# Editing a nanobody against a DUF4411 domain-containing protein

Target sequence: MEKQERLFYKTIYCIDSNSLINITRYPGYPRELFPSIWNKLENMVNESELISQVEVFRELKRKEDKILEWCKQNKNMFKDINERQIKEVKNVKTKYNPNYWEMKTNDKSGHWADPWLISLSICEKTNTATIIIVTDEKNAENHIPYIANYFNIRCLNLIGFFKNIGIKC

Starting nanobody, numbered sequentially along the chain: QVQLVESGGGLVQPRGSLRLSCAASGFTSEPYSWSWYRQAPGKEREMVSTIYVVLEETNYSDSVKGRFTISRDNAKNTVYLHMNSLKPEDTAVYYCNAIAPEGIPWGQGTQVTVSS

Co-folded model of the target and the binder:
Amino acid sequence: MEKQERLFYKTIYCIDSNSLINITRYPGYPRELFPSIWNKLENMVNESELISQVEVFRELKRKEDKILEWCKQNKNMFKDINERQIKEVKNVKTKYNPNYWEMKTNDKSGHWADPWLISLSICEKTNTATIIIVTDEKNAENHIPYIANYFNIRCLNLIGFFKNIGIKC
Amino acid sequence: QVQLVESGGGLVQPRGSLRLSCAASGFTSEPYSWSWYRQAPGKEREMVSTIYVVLEETNYSDSVKGRFTISRDNAKNTVYLHMNSLKPEDTAVYYCNAIAPEGIPWGQGTQVTVSS
Repeated sequence: MEKQERLFYKTIYCIDSNSLINITRYPGYPRELFPSIWNKLENMVNESELISQVEVFRELKRKEDKILEWCKQNKNMFKDINERQIKEVKNVKTKYNPNYWEMKTNDKSGHWADPWLISLSICEKTNTATIIIVTDEKNAENHIPYIANYFNIRCLNLIGFFKNIGIKC
Repeated sequence: QVQLVESGGGLVQPRGSLRLSCAASGFTSEPYSWSWYRQAPGKEREMVSTIYVVLEETNYSDSVKGRFTISRDNAKNTVYLHMNSLKPEDTAVYYCNAIAPEGIPWGQGTQVTVSS
């Protein structure tokens, strides 16, 4: 028997809106001053290793942050809603406090991306793909790390993300 | 109840033009994307064009790129497929679909026939 063919495993990072905003603010990598870091992020987007969800893009549009220009140039990272995500968001809903869910979904002033980001992460998890959510949220009830844990999805904060992809902080 | 209704199909000569319409009703929120699909006899349904509302992008299959244009009228809650330079191989039933939090509704289809 010849040597076994290696399986190629891929780590996919699924990033929330605040983490995207904080790239330029905290830890402070302005695009013009740190092109190699941004080139690495763009390569990860092109390889489908850094993704996000269309509701995150909608949040970024409403906030009108300077990261939005970069996001518009990298729109392919923002995955649109599909049938599987619609099914999984129903499972995600069951892990939220019902009153909190109702408050967030009835909020007329904004859209809430968290359940869709988690739903996308569930959908992208495969035997050959490890999913990590990038979020600075604390592990507390109704927050992304708390909800994601029910689905065995690991979270990293932004600094942990950079360390994990080999960027010194 | 969410409904999509296609219209504008018909019989047309080669190199002719048609405009298909997809009128939507019953959505509680704006759809994320709208697509046109088509199905020719004996073939599987295939994507023709998609417009992504939030991302503000359009996509076309290679077979229609440069000839077909998808557009949206927000005020009328209607999506159009402008078909130019029609060929016999464009003959199919054309379906509209949308992706929204409420689900992925489909229209009933409208027949397009291109003859010589």

All structures and effects described here are computed predictions, not measurements.

## Step 1: Glu56Pro

Glu56Pro, in the nanobody's CDR2 loop, is inferior by the score to the starting sequence. Proline removes a charge and restricts the backbone, but neither version docks convincingly, so contacts cannot explain the difference. The start remains the parent sequence.

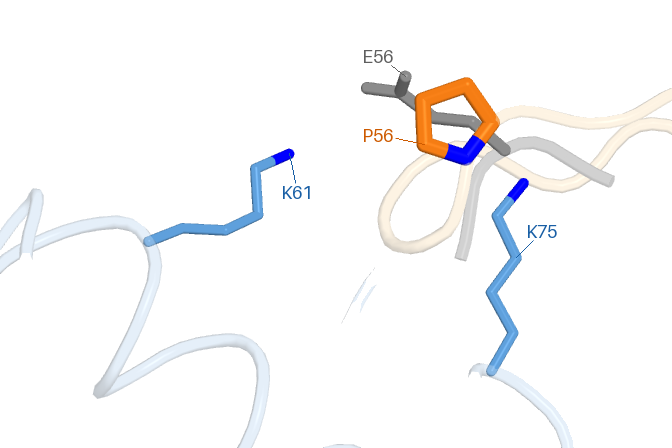
Glu56Pro near target Lys61 and Lys75, with the old side chain gray, the new one orange and target residues blue. Dashes in these pictures mark polar contacts in a single prediction; the discussion ignores those that don't recur across predictions.

## Step 2: Leu55Tyr + Ile104Arg

The predicted effect of Leu55Tyr + Ile104Arg is negative. CDR2 gains an aromatic ring and CDR3 a positive charge, but the binding mode stays uncertain and neither edit can be singled out. Both are dropped.

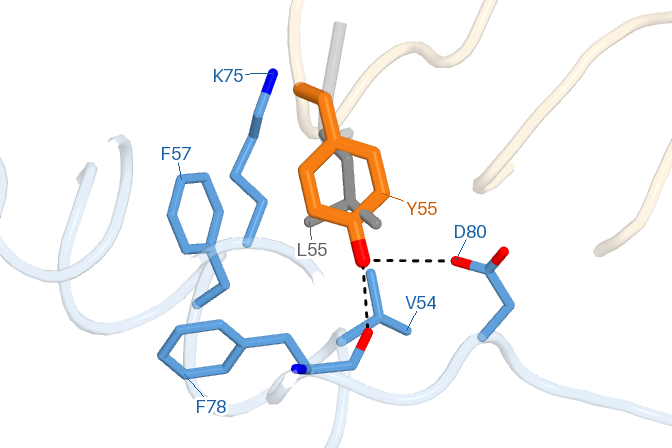
Leu55Tyr beside target Val54, Phe57, Lys75, Phe78 and Asp80.

## Step 3: Ser33Asp

Ser33Asp is predicted to destabilize the complex. It puts a negative charge in CDR1, with no reliable pose before or after to show what that charge meets. Serine stays.

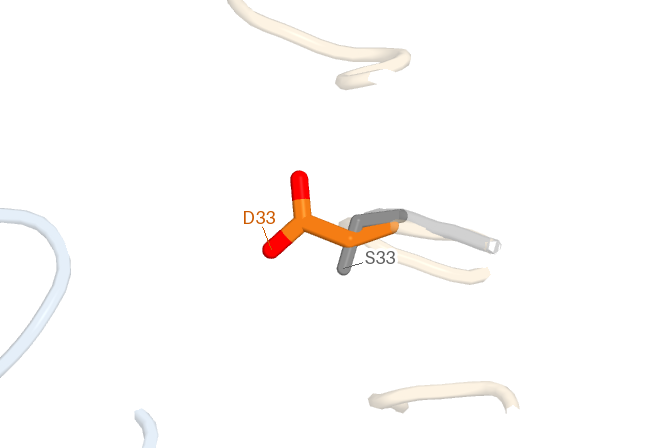
Ser33Asp, with the old binder laid onto the new pose and no target residue close enough to draw.

## Step 4: Leu55Trp + Ile99Phe

With Leu55Trp + Ile99Phe, predicted affinity decreases. Larger aromatic side chains in CDR2 and CDR3 still leave the nanobody's placement unresolved, so the cause is unclear. The parent sequence is unchanged.

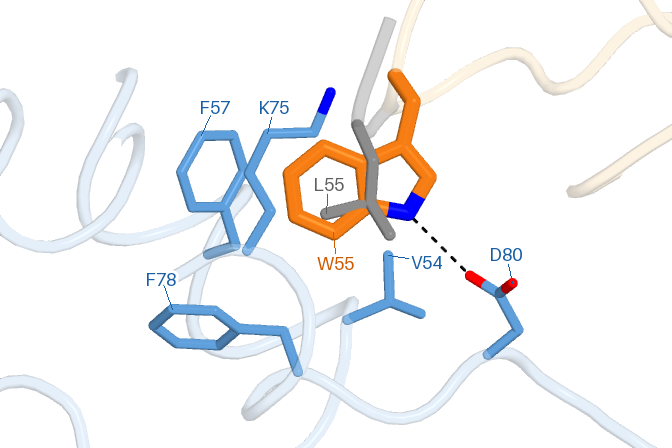
Leu55Trp beside target Val54, Phe57, Lys75, Phe78 and Asp80.

## Step 5: Val54Ile + Pro101Leu

Val54Ile + Pro101Leu is far superior by the score. A well-defined complex now appears, in which the nanobody's Ile54, in CDR2, rests against target Val54 and Arg58, while its Leu101, in CDR3, meets target Trp116.

Isoleucine's extra carbon may help cover the valine and the arginine's hydrocarbon stem. Leucine offers a greasy partner for the tryptophan ring and frees the loop from proline's constraint. The credit cannot be divided, and both edits enter the parent sequence.

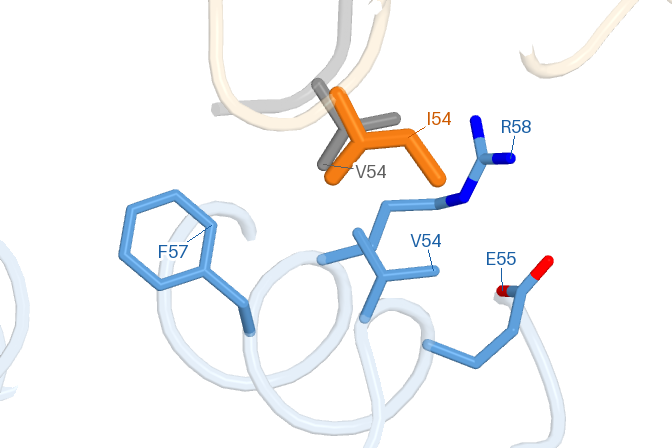
Val54Ile against target Val54, Glu55, Phe57 and Arg58.

## Step 6: Tyr32Phe + Tyr52Trp

For Tyr32Phe + Tyr52Trp, the predicted effect is strongly negative. In the parent sequence, Tyr32 of CDR1 hydrogen-bonds to target Glu55 and lies against target Ile81, while Tyr52 of CDR2 leans on target Asp80.

After the edits, the pose becomes unreliable. Phenylalanine lacks tyrosine's hydrogen-bonding hydroxyl, and tryptophan may fit poorly beside Asp80. Either could be responsible, and both tyrosines stay.

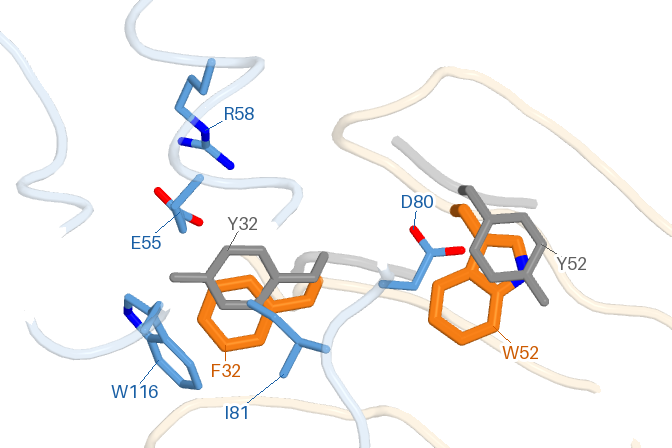
Tyr32Phe + Tyr52Trp with target Glu55, Arg58, Asp80, Ile81 and Trp116.

## Step 7: Glu56Asp + Glu57Phe

Predicted affinity decreases sharply with Glu56Asp + Glu57Phe. These CDR2 glutamates face two target lysines: Glu56 forms a salt bridge with Lys61, and Glu57 lies along Lys75.

The variant has no dependable docking position. Aspartate keeps the charge but may be too short to reach Lys61, and phenylalanine may be too bulky beside Lys75. Neither edit is kept.

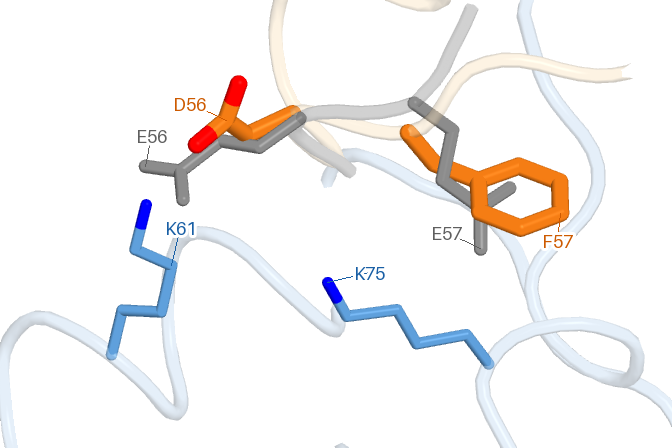
Glu56Asp + Glu57Phe near target Lys61 and Lys75.

## Step 8: Tyr32Gly

Tyr32Gly is predicted to destabilize the complex greatly. The hydrogen bond to target Glu55 and the packing against target Ile81 disappear, leaving a glycine that only grazes target Asp80.

The nanobody's Glu30 gains a salt bridge with target Arg58, but that does not compensate. This single edit suggests that the tyrosine side chain is an important support, and it stays.

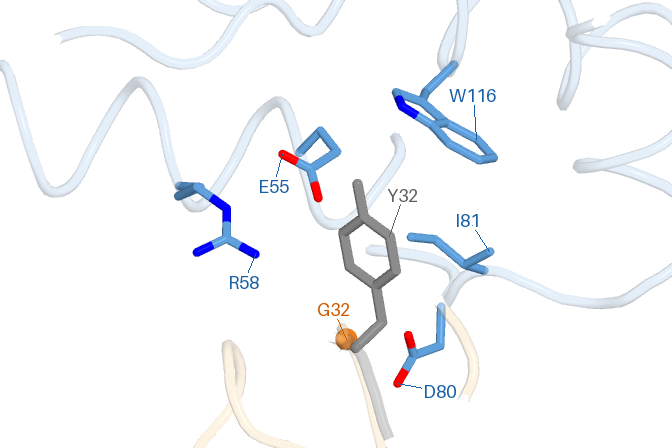
Tyr32Gly among target Glu55, Arg58, Asp80, Ile81 and Trp116.

## Step 9: Ser33Asn + Glu57Thr

Predicted affinity increases with Ser33Asn + Glu57Thr. The nanobody's Ser33 had no consistent partner, whereas Asn33 hydrogen-bonds to the backbone of target Ile81. At nanobody position 57, threonine only brushes target Lys75, which glutamate had rested against.

The longer amide reaching an exposed target loop is a plausible explanation, although the threonine may also contribute. Both edits are carried forward.

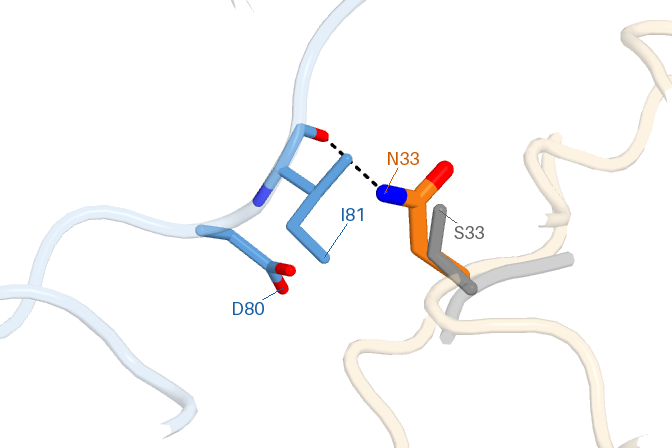
Ser33Asn beside target Asp80 and Ile81.

## Step 10: Tyr32Arg + Thr57Ile

Tyr32Arg + Thr57Ile is inferior by the score. Arg32 keeps the contact with target Ile81 and trades tyrosine's hydrogen bond to target Glu55 for a salt bridge, but it also approaches the positive target Arg58. Ile57, like threonine, hardly engages target Lys75.

The nanobody's Leu55 and Ile99 gain packing against target Lys75 and Ile81, respectively, while Asn33 loses its backbone hydrogen bond. That loss and the charge repulsion may outweigh the gains. The parent sequence stands.

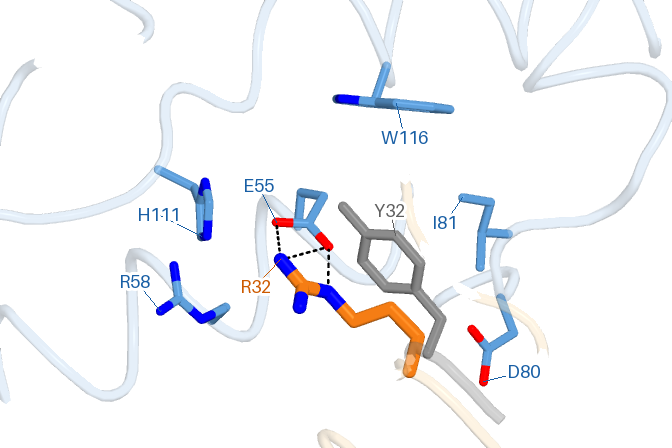
Tyr32Arg among target Glu55, Arg58, Asp80, Ile81, His111 and Trp116.

## Step 11: Tyr52Ala + Leu55Phe

Tyr52Ala + Leu55Phe has a large negative predicted effect. In the parent sequence, Leu55 nestles against target Val54 and Phe57, and its backbone hydrogen-bonds to target Lys75.

The edited nanobody cannot be placed with confidence. Alanine removes the ring that met target Asp80, and phenylalanine may be the wrong shape for leucine's niche. Both edits are discarded.

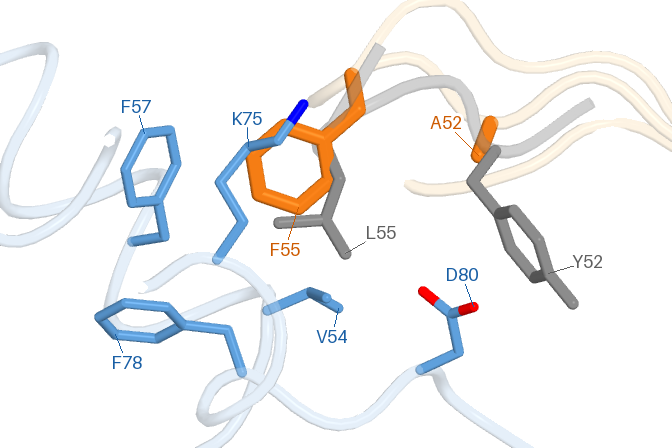
Tyr52Ala + Leu55Phe near target Val54, Phe57, Lys75, Phe78 and Asp80.

## Step 12: Tyr52Asn + Leu55Asn

By the score, Tyr52Asn + Leu55Asn is far inferior. Again no trustworthy pose remains. Asparagine is close to leucine in size, but its polar amide is a poor match for target Val54 and Phe57, and at position 52 it offers less surface than tyrosine to target Asp80. The two effects cannot be separated, and neither edit is retained.

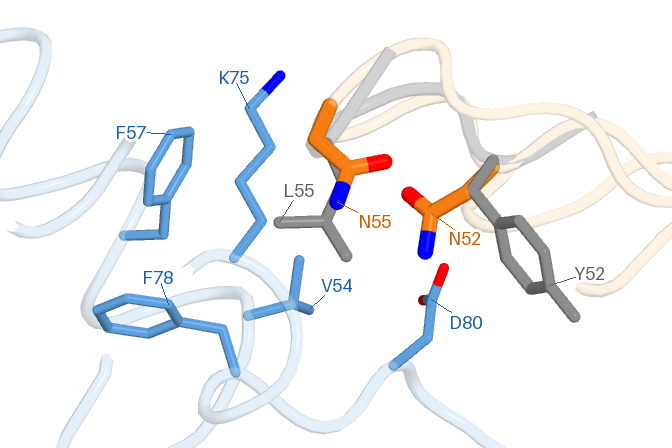
Tyr52Asn + Leu55Asn, with the variant laid onto the earlier design's pose, near target Val54, Phe57, Lys75, Phe78 and Asp80.

## Step 13: Pro31Ile

Pro31Ile is predicted to stabilize the complex. Neither side chain makes lasting contact with the target, but the CDR1 neighbors change. Asn33 adds a hydrogen bond to target Asp80, and Glu30 forms a salt bridge with target Arg58, although it also nears the like-charged target Glu55.

The benefit seems indirect: removing proline may let the loop present its other residues better. Ile31 joins the parent sequence.

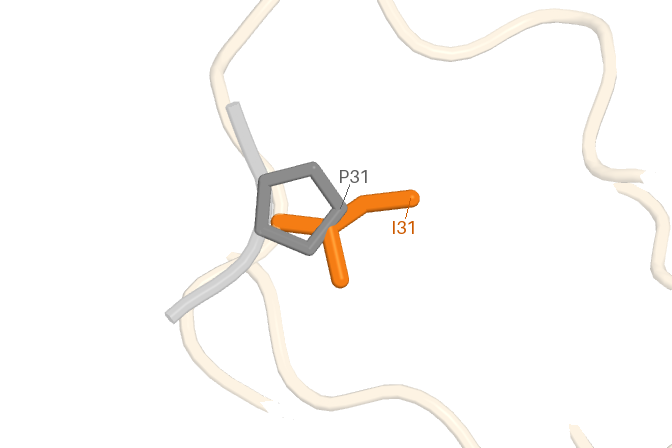
Pro31Ile, with no target residue close enough to draw.

## Step 14: Leu55Trp

Leu55Trp on its own causes a large decrease in predicted affinity. Tryptophan keeps leucine's packing against target Val54 and Phe57, extends it to Lys75 and Phe78, and hydrogen-bonds to Asp80. The nanobody's Tyr32 and Ile104 also pick up target Trp116 and Ile86, respectively.

However, the backbone hydrogen bond to target Lys75 disappears, along with both Asn33 hydrogen bonds and the contact between Tyr52 and target Asp80. The large ring apparently gains its contacts by displacing more valuable ones. Leucine stays.

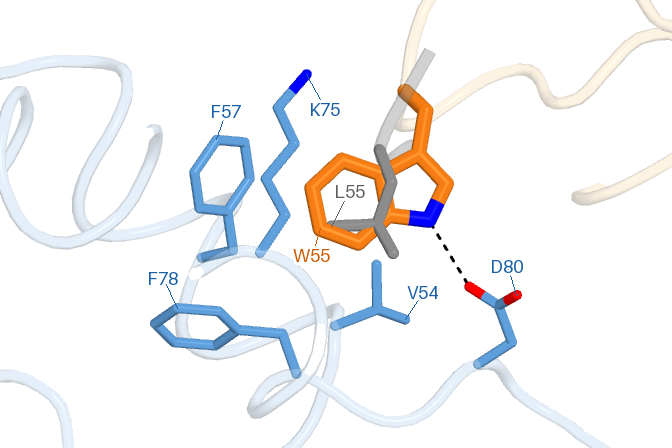
Leu55Trp against target Val54, Phe57, Lys75, Phe78 and Asp80.

## Step 15: Asn33Gln + Leu101Gly

The predicted effect of Asn33Gln + Leu101Gly is heavily negative. Glutamine, one carbon longer, loses both hydrogen bonds and only skims target Asp80 and Ile81. Glycine gives up the packing against target Trp116 for a faint contact with target Ile86. Either loss could matter, and both edits are rejected.

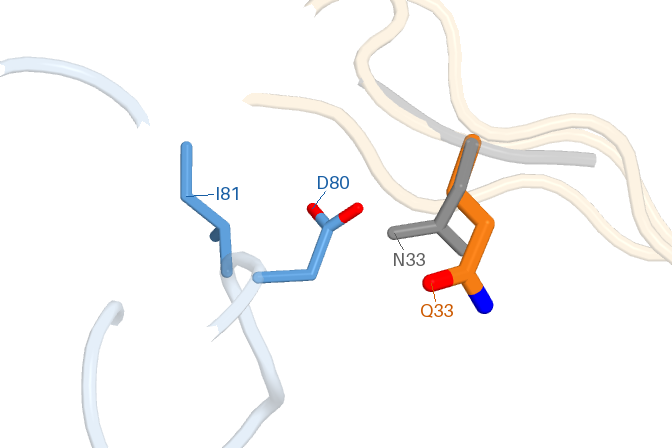
Asn33Gln beside target Asp80 and Ile81.

## What this target wants from a binder

The best design comes from step 13 and carries Pro31Ile + Ser33Asn + Val54Ile + Glu57Thr + Pro101Leu. It is far superior to the start by the score, with a confidently predicted interface.

Final sequence: QVQLVESGGGLVQPRGSLRLSCAASGFTSEIYNWSWYRQAPGKEREMVSTIYVILETTNYSDSVKGRFTISRDNAKNTVYLHMNSLKPEDTAVYYCNAIALEGIPWGQGTQVTVSS

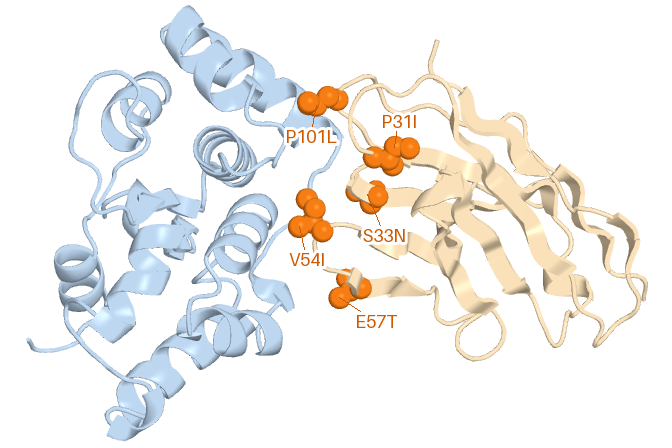
The final complex, with the target pale blue, the binder pale orange and side chains that differ from the start as orange spheres.

The predictions favor medium-sized aliphatic side chains against the target's helices: Ile54 on target Val54 and Arg58, Leu55 on target Val54 and Phe57, and Leu101 on target Trp116. Ile104 adds contact with target Glu83.

Along the target loop containing Asp80 and Ile81, they favor Tyr52 against the aspartate, Tyr32 against the isoleucine, and the short amide of Asn33 hydrogen-bonding to both. Isoleucine is preferred to proline at nearby nanobody position 31. The nanobody's Glu30 and Glu56 supply negative charges for target Arg58 and Lys61.

The clearest things to avoid are stripping the side chain from Tyr32 and enlarging Leu55 to tryptophan. Paired edits also caution against replacing Tyr52, shortening Glu56, lengthening Asn33, shrinking Leu101 or putting a positive charge near target Arg58. In these predictions, extra contacts do not pay when they disrupt the existing hydrogen bonds.